Biochemist: The target is a YbeY/UPF0054 family metalloprotein from Peronosporaceae, possibly a single domain: MVQVSKALAGTRAALSPRALLKLQAQVQAMVRCLNCPGGPWDVGVMLTTDDHVQKLNRKFRKKDKPTDTLSFPFHKVRAPGRFPRVKTKEERYLGDIYISPAYVRRQCEDPELEEVTTLEERLPVLMAHGLCHLMG

The starting nanobody, numbered sequentially along its chain, is: EVQLVESGGGLVQPGGSLRLSCTTSTSLSSIDMMGWYRQAPGKQRELVASILDDDSTEYADSMKGRFTISRDNARNTVFLEMNNLTTEDTAVYYCNAFLFYEDGTFSRYWGQGTQVTVSS

Structure prediction before any mutation:
């Protein structure tokens, strides 16, 4: 599920409804490609502000600065790429990924990023990296 | 190790209000982040609101400002005040706790959920 924080909504950094639907479909496709045991798994994605990501980064990573993404697994990671064994459908949840679209837009303006130049192109790449972090 | 018990769900008419409670088995001040999620039948689980141990809050925009998260450390309880409810708010509401450890690992705990039904 891709959600937008109240603090992000209505800002210049917010995505259009069309871009949100596209990102949601891309995330769902990525999760399906993980070949998850026991049926479809879910992932939480929160599009939010630099300030929110900075607070989380400071609190949970001891880094007092914004970043593009933060990932918080739902389950303890035992080995990279291994899904945990779960008992219920409700436990088929990978975790949460927080993203600052404002931070990502500034990355898109970086002259050293010659191949990825738009927010819509960069977000799915960051989602793939975030999913890797959820899996270890 | 952390047990969460939600309460306060029930049947309410559209336009009505409810207050959900989540009581924790450990000191609430030792929990880094608390949150409320919801899941309607056939839908994905979604974040409603979260609160950090410094009382800073975050809300999903889709809730349209109708919900308020708060906490009472003396009672080890987190609340969700829900106002102006509609049938779209019908779901099981889950409490969630997030704890970080000094070794860089973390744990996440869920309650059993409480049913909220908005129906005339």
């Amino acid at each position: 599920m891709v959600q937008v924080s109240k603090a992000l909504a209505g800002t210049r950094a917010a995505l259009s409804p069309r871009a949100l639907l596209k990102l949601q479909a891309q995330v769902q496709a990525m999760v399906r490609c993980l070949n998850c045991p026991g049926g479809p798994w879910d992932v939480g994605v929160m599009l939010t502000t630099d300030d929110h990501v900075q607070k989380l980064n400071r609190k949970f990573r001891k880094k007092d600065k914004p970043t593009d993404t933060l990932s918080f697994p739902f389950h303890k990671v035992r080995a990279p790429g291994r899904f945990p064994r779960v008992k219920t459908k409700e436990e088929r949840y990978l975790g949460d990924i927080y993203i600052s679209p404002a931070y990502v837009r500034r990355q898109c303006e970086d002259p050293e990023l010659e191949e990825v130049t738009t927010l819509e192109e960069r977000l799915p790449v960051l989602m793939a990296h975030g999913l890797c972090h959820l899996m270890g | 190790e952390v047990q969460l018990v939600e309460s306060g769900g029930g049947l309410v008419q559209p336009g009505g209000s409810l207050r959900l409670s989540c009581t924790t088995s450990t000191s609430l001040s030792s929990i880094d982040m608390m949150g409320w999620y919801r899941q309607a039948p056939g839908k994905q689980r979604e974040l409603v609101a979260s609160i950090l141990d410094d009382d800073s809050t975050e809300y999903a925009d889709s809730m349209k400002g109708r919900f308020t998260i708060s906490r009472d450390n003396a009672r080890n309880t987190v609340f969700l005040e829900m106002n102006n409810l509609t049938t779209e708010d019908t779901a099981v509401y889950y409490c969630n706790a997030f704890l970080f450890y000094e070794d860089g690992t973390f744990s996440r705990y869920w309650g059993q959920g409480t049913q909220v039904t908005v129906s005339s």

Structural biologist: All structures here are predictions, and computation rather than measurement decides whether an edit strengthens, weakens or maintains binding.

Biochemist: What happens with Leu52 to Asp and Asp53 to Asn, in the binder's CDR2?

Structural biologist: Leu52 rests against the target's Phe60, and Asp53 forms a salt bridge with its Lys59. The variant underperforms in silico. Asp52 pairs with target Lys55 and Lys59, while Asn53 hydrogen-bonds to Lys59. The new charge pairs may not repay the lost hydrophobic contact.

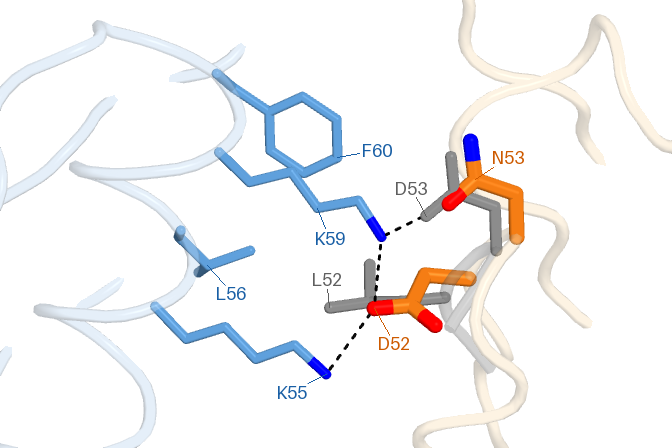
Leu52 to Asp and Asp53 to Asn near target Lys55, Lys59 and Phe60, with old side chains gray, new ones orange and target residues blue. Here and below, any dashes link polar atoms that lie close in one sampled model; the description keeps to bonds found in a majority of the models.

Biochemist: And Asp32 to Trp, in CDR1, with Asp53 to Trp?

Structural biologist: Both aspartates pair with target Lys59, and Asp32 also touches Phe60. By the model, this variant is far less likely to bind, and it cannot be placed reliably. Bulky neutral rings probably make poor partners for that lysine.

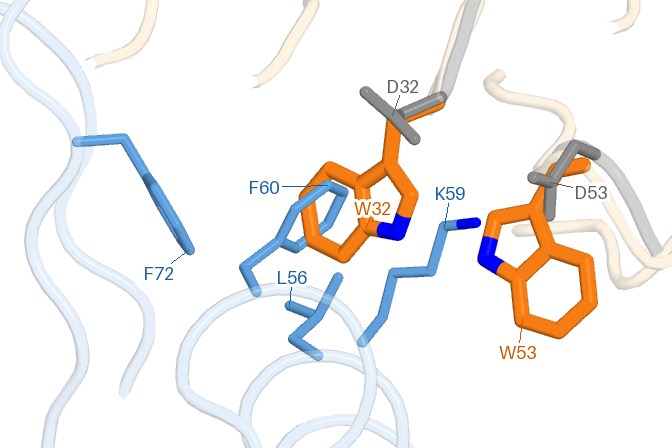
Asp32 to Trp and Asp53 to Trp, overlaid on the parent's pose near target Lys59 and Phe60.

Biochemist: What about Asp32 to Phe with Phe106 to Ile, in CDR3?

Structural biologist: Asp32 meets target Lys59 and Phe60, while Phe106 lies against target Phe72 and Pro73. The pair underperforms in silico. Phe32 touches Leu56 and Lys59 without a salt bridge, and Ile106 moves to Phe60. Either change could be responsible.

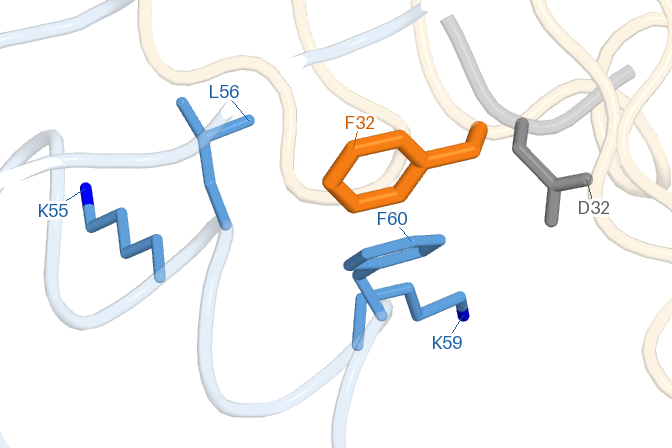
Asp32 to Phe beside target Leu56, Lys59 and Phe60.

Biochemist: How does Met33 to Thr, in CDR1, fare with Glu58 to Ser, in CDR2?

Structural biologist: Met33 only grazes the target's Leu56, Phe60 and Tyr98, and Glu58 leans on its His52. This design underperforms badly in silico, with no dependable binding geometry. Shortening both side chains may leave gaps against the target.

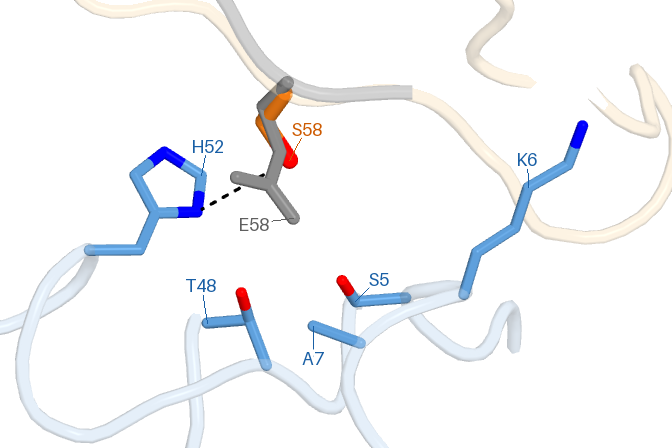
Glu58 to Ser near target Ser5 and His52.

Biochemist: Take Tyr59 to Trp, in CDR2, with Arg108 to Lys, in CDR3.

Structural biologist: Tyr59 makes a backbone-to-backbone hydrogen bond with target Lys6, while Arg108 touches target Phe74 and pairs with Asp96. The model finds binding much less likely and settles on no clear pose. The contacts don't explain this, since both the backbone and the positive charge remain available.

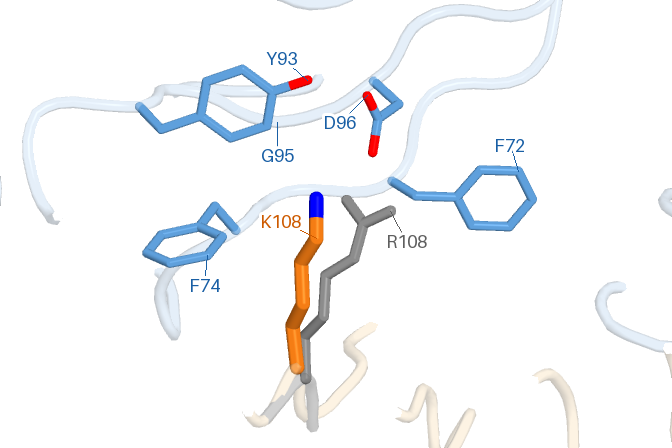
Arg108 to Lys, overlaid on the parent's pose near target Phe74 and Asp96.

Biochemist: What of Leu52 to Met with Phe106 to Leu?

Structural biologist: Leu52 contacts the target's Phe60, and Phe106 its Phe72 and Pro73. The variant roughly ties in silico, so the parent sequence stays. Met52 shifts to Lys55 and Leu56, Leu106 reaches Phe60 and Phe72, and the binder's Phe100 leaves Phe72. The hydrophobic contacts seem merely redistributed.

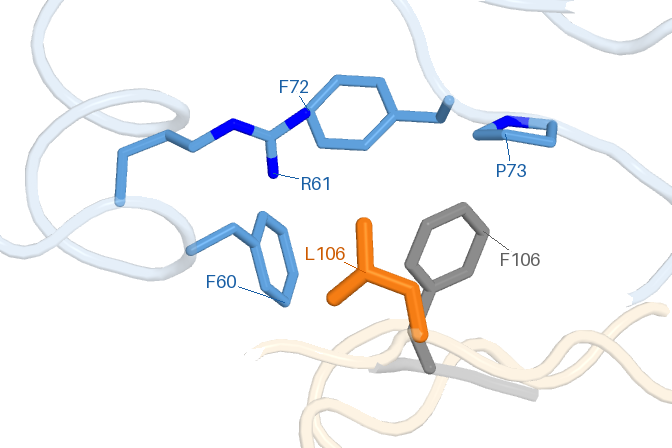
Phe106 to Leu among target Phe60, Phe72 and Pro73.

Biochemist: Suppose Leu52 to Phe comes with Phe98 to Leu and Phe100 to Leu, in CDR3.

Structural biologist: Leu52 touches target Phe60, Phe98 touches target Phe72, and Phe100 spans both. The result is less likely to bind, by the model. Phe52 lies against Lys55 and Leu56, and both new leucines settle on Phe60. Their withdrawal from Phe72 is a plausible cost.

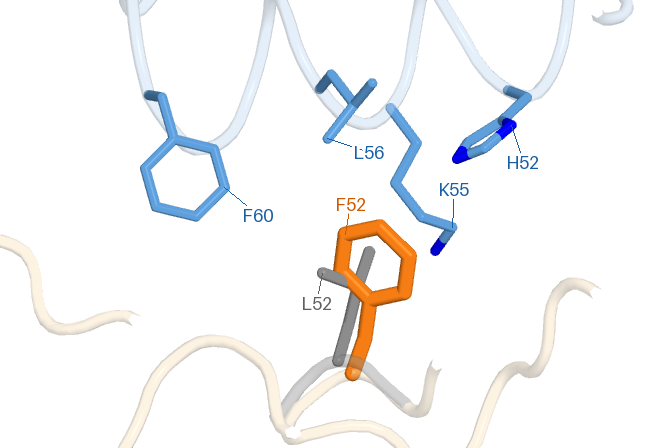
Leu52 to Phe near target Lys55, Leu56 and Phe60.

Biochemist: And Glu58 to Arg with Arg108 to Tyr?

Structural biologist: Glu58 sits against the target's His52, and Arg108 engages its Phe74 and Asp96. In silico the variant underperforms severely, and its placement is uncertain. Reversing the charge near target Lys6 could be unfavorable, though Tyr108 may share the blame.

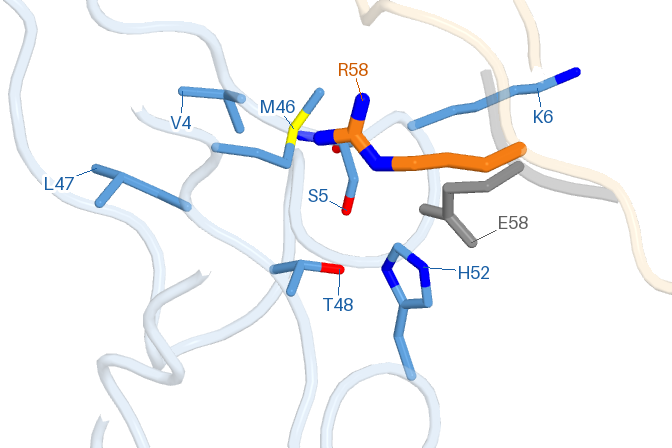
Glu58 to Arg, overlaid on the parent's pose near target Lys6 and His52.

Biochemist: How about Glu58 to Gln with Phe98 to Val?

Structural biologist: The old residues touch target His52 and Phe72, respectively. Binding is about equally likely, by the model, and neither edit is kept. Gln58 retains His52 and hydrogen-bonds to target Ser5, while Val98 has no lasting contact. This suggests that neither the charge at 58 nor the ring at 98 is essential.

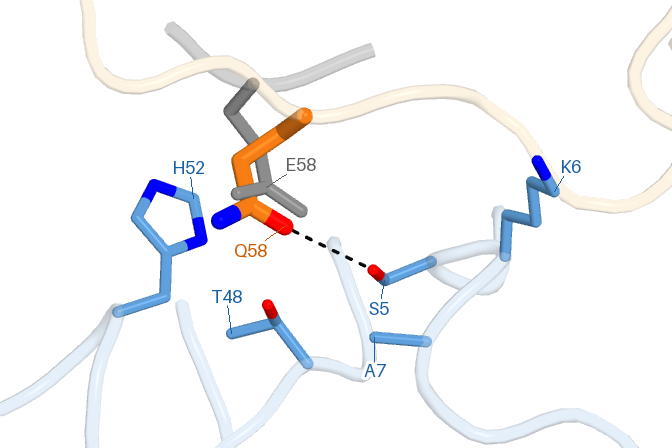
Glu58 to Gln beside target Ser5 and His52.

Biochemist: What comes of Leu52 to Tyr, Asp53 to Asn and Tyr59 to Leu?

Structural biologist: In the parent sequence these meet the target's Phe60, its Lys59 and the backbone of its Lys6, respectively. The trio greatly underperforms in silico and yields no trustworthy complex. Disturbing several CDR2 contacts together may be too much, but no single edit can be blamed.

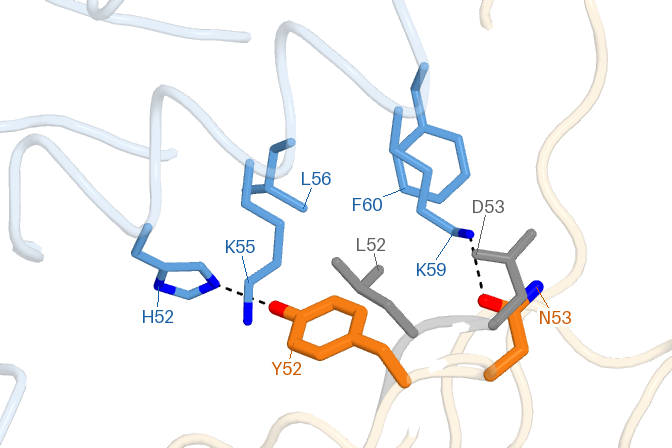
Leu52 to Tyr and Asp53 to Asn near target Lys59 and Phe60.

Biochemist: Consider Tyr59 to Arg with Phe106 to Leu.

Structural biologist: Tyr59 bonds to target Lys6 through the backbone, and Phe106 covers target Phe72 and Pro73. The model makes this variant less likely to bind. Arg59 keeps the backbone bond and also touches Lys6, while Leu106 holds only Phe72. Leu106 is tolerated alongside Met52, so suspicion falls on position 59, where every replacement accompanies a decline.

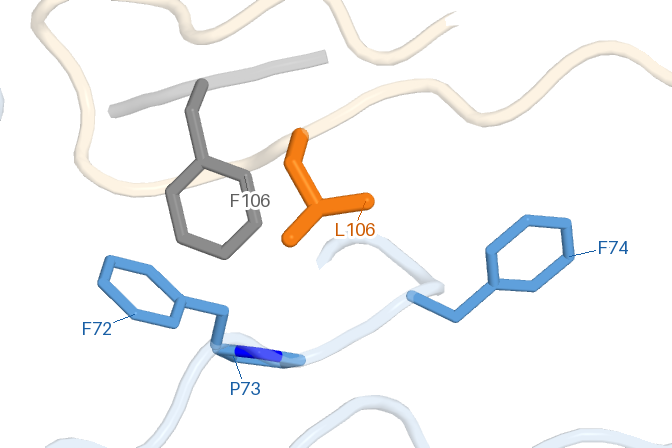
Phe106 to Leu beside target Phe72, Pro73 and Phe74.

Biochemist: And Glu58 to Ile with Phe106 to Leu?

Structural biologist: Glu58 contacts the target's His52, and Phe106 its Phe72 and Pro73. This combination underperforms heavily in silico, without a convincing pose. Ile58 is the likelier cause: among the replacements there, only glutamine, polar and shaped like glutamate, appears in a design that holds level.

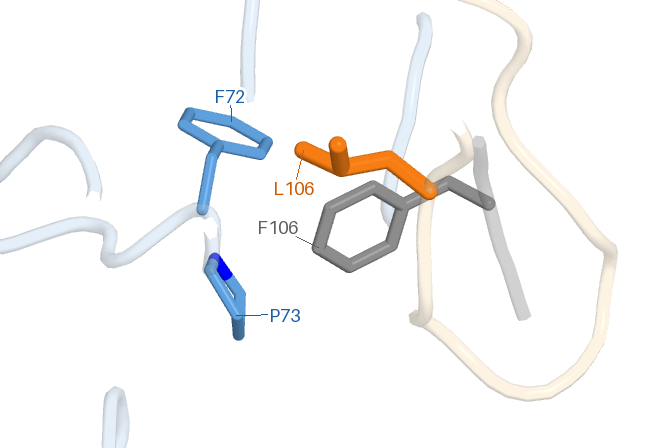
Phe106 to Leu, overlaid on the parent's pose near target Phe72 and Pro73.

Biochemist: What about Asp32 to Ser with Phe98 to Met?

Structural biologist: Asp32 engages target Lys59 and Phe60, and Phe98 touches target Phe72. The variant outperforms in silico and becomes the parent sequence. Ser32 makes no persistent contact, and Met98 keeps Phe72. The binder's Met33, Leu52 and Phe100 gain contacts with target Leu56, Lys55 and Lys59, respectively, so a closer fit to that helix may outweigh the lost salt bridge.

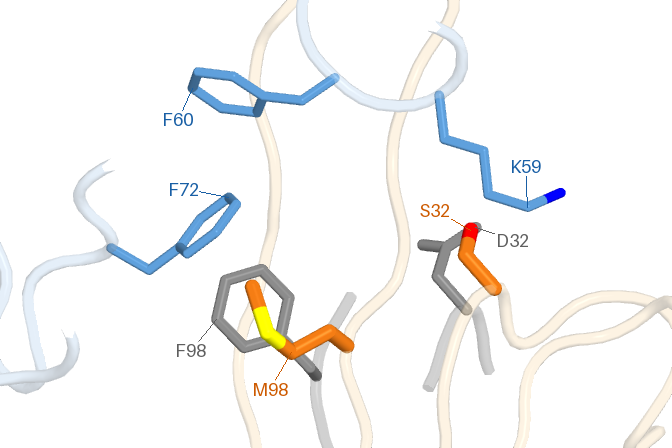
Asp32 to Ser and Phe98 to Met near target Lys59, Phe60 and Phe72.

Biochemist: How does Met33 to Val fare with Arg108 to His?

Structural biologist: Met33 now rests on target Leu56, while Arg108 bonds to the backbone of target Phe72 and pairs with Asp96. Binding is far less likely, by the model, and no pose is reliable. Both replacements may fall short of those partners, though their effects cannot be separated.

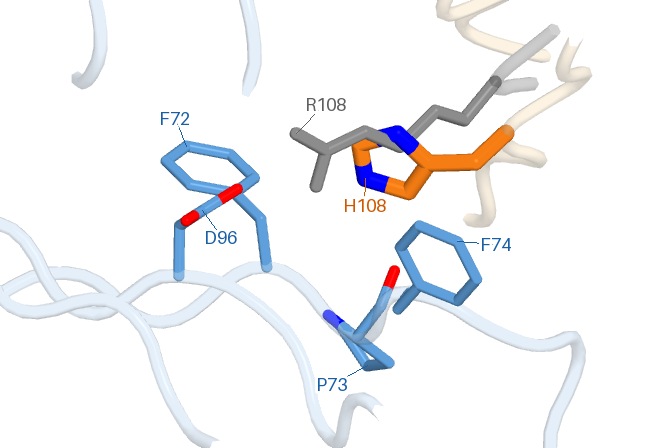
Arg108 to His near target Phe72, Phe74 and Asp96.

Biochemist: And Ser32 to Asp with Arg108 to Ser?

Structural biologist: Ser32 has no regular partner, and Arg108 holds target Asp96 and the Phe72 backbone. This design outperforms in silico, and both edits carry forward. Asp32 regains Phe60 and the Lys59 salt bridge, and Ser108 touches target Phe74. The binder's framework Tyr37 and Arg45 reach target Tyr93 and Glu90, respectively. Together these gains may offset the lost arginine contacts.

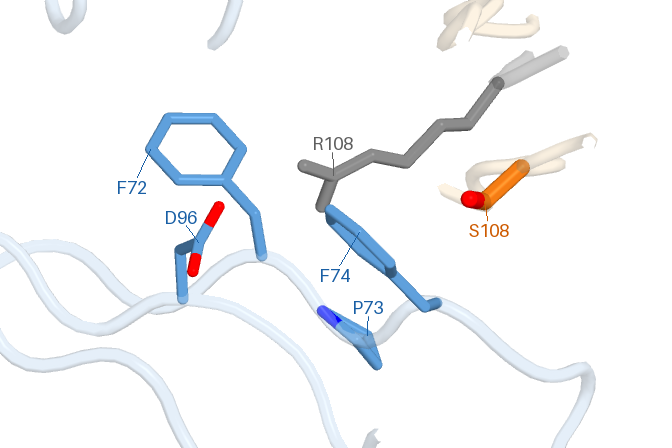
Arg108 to Ser near target Phe72, Phe74 and Asp96.

Biochemist: What happens with Phe106 to Leu and Ser108 to Arg?

Structural biologist: Phe106 touches the target's Phe60, Phe72 and Pro73, and Ser108 its Phe74. The variant is less likely to bind, by the model. The pose shifts: Leu106 meets Phe72, Phe74 and the Pro73 backbone, while Arg108 engages Phe74, Tyr93 and Asp96. The binder's Tyr37 loses Tyr93 and Asp96, but the contacts don't clearly explain the decline.

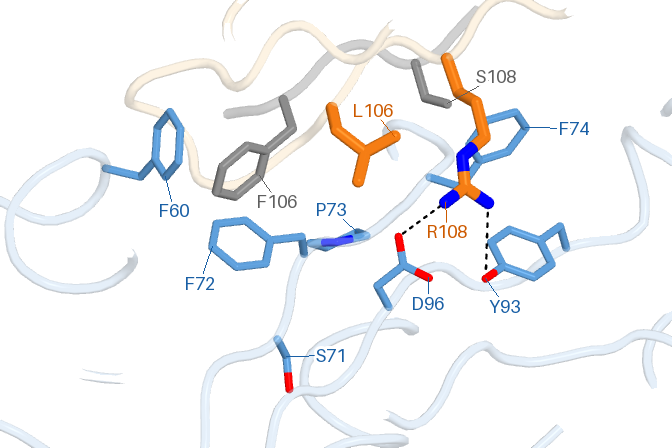
Phe106 to Leu and Ser108 to Arg near target Phe72, Phe74, Tyr93 and Asp96.

Biochemist: What of Ser56 to Ala, in CDR2, with Phe106 to Ala?

Structural biologist: Ser56 just brushes target Lys55, while Phe106 contacts target Phe60, Phe72 and Pro73. The design performs about the same in silico and is not adopted. Ala56 settles against Lys55, and Ala106 only skims Pro73 and Lys76. The binder's Tyr37 gains Phe74 and its Leu52 gains Lys55, perhaps compensating for the missing ring.

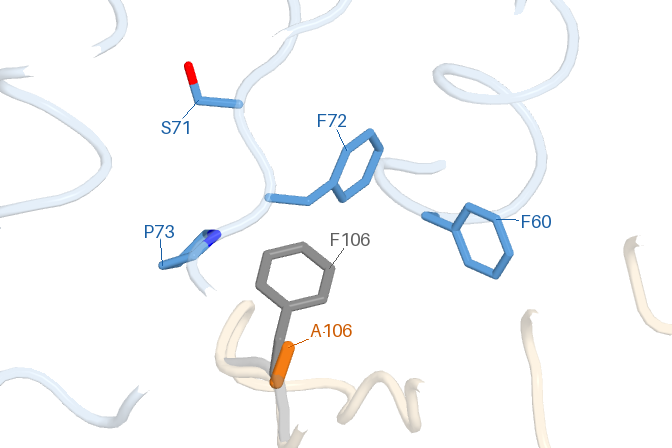
Phe106 to Ala near target Phe60, Phe72 and Pro73.

Biochemist: And Met33 to Ile, Met98 to Lys and Ser108 to Arg?

Structural biologist: Met33 grazes target Tyr98, Met98 lies against target Phe72 and Phe74, and Ser108 touches Phe74. The variant outperforms in silico and becomes the parent sequence. In a shifted pose, Ile33 contacts Phe60, and Lys98 forms a salt bridge with Asp96 as the binder's Tyr37 lets go of it. Arg108 lies against Phe74 and Tyr93 and hydrogen-bonds to the Glu90 backbone. Lys98 may free the arginine for this role, though no edit is isolated.

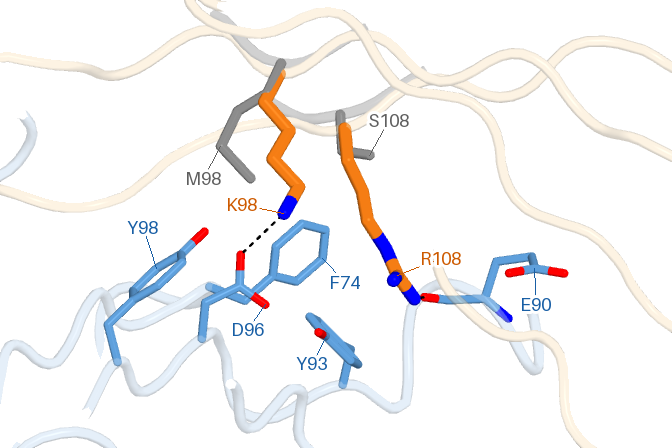
Ser108 to Arg and Met98 to Lys near target Phe74, Glu90, Tyr93 and Asp96, with the old binder overlaid on the new pose.

Biochemist: Which design is best overall?

Structural biologist: That one, which far outperforms the start in silico and has a confidently predicted interface. Positions 32 and 108 have reverted, so the net edits are Met33 to Ile and Phe98 to Lys.

Its sequence is: EVQLVESGGGLVQPGGSLRLSCTTSTSLSSIDIMGWYRQAPGKQRELVASILDDDSTEYADSMKGRFTISRDNARNTVFLEMNNLTTEDTAVYYCNAKLFYEDGTFSRYWGQGTQVTVSS

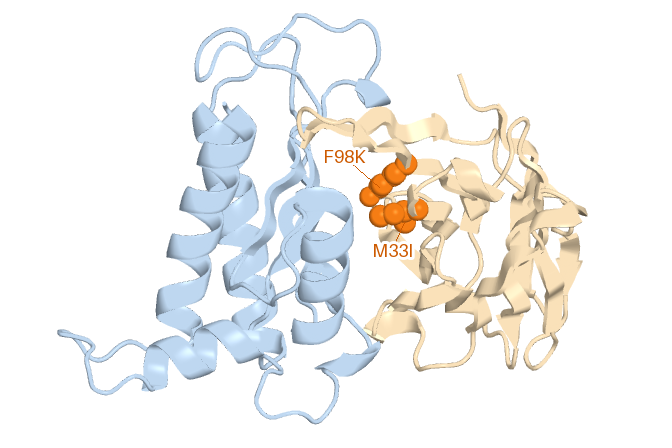
The final complex, with the target pale blue, the binder pale orange and side chains that differ from the start as orange spheres.

Biochemist: What does this target want from a binder?

Structural biologist: The predictions favor hydrophobic cover for its exposed phenylalanines, bordered by complementary charges. The binder's Ile33 and Phe100 cover target Phe60, while Phe100, Phe106 and Arg108 meet the loop from Phe72 to Phe74, although Phe106 can sometimes be replaced. Acidic side chains at binder positions 32 and 53 suit target Lys59, and a lysine at 98 suits target Asp96. Binder Arg45 and Asp103 pair with target Glu90 and Lys76, respectively.

The binder's Leu47, Tyr59 and Asp61 hold the target's N-terminal stretch through backbone hydrogen bonds, and position 58 appears to need glutamate or glutamine beside target His52. With the caution that edits always come in combination, the predictions argue against replacing binder Asp53 or Tyr59, aromatic rings at 32 or 52, threonine or valine at 33, and lysine, histidine or tyrosine at 108.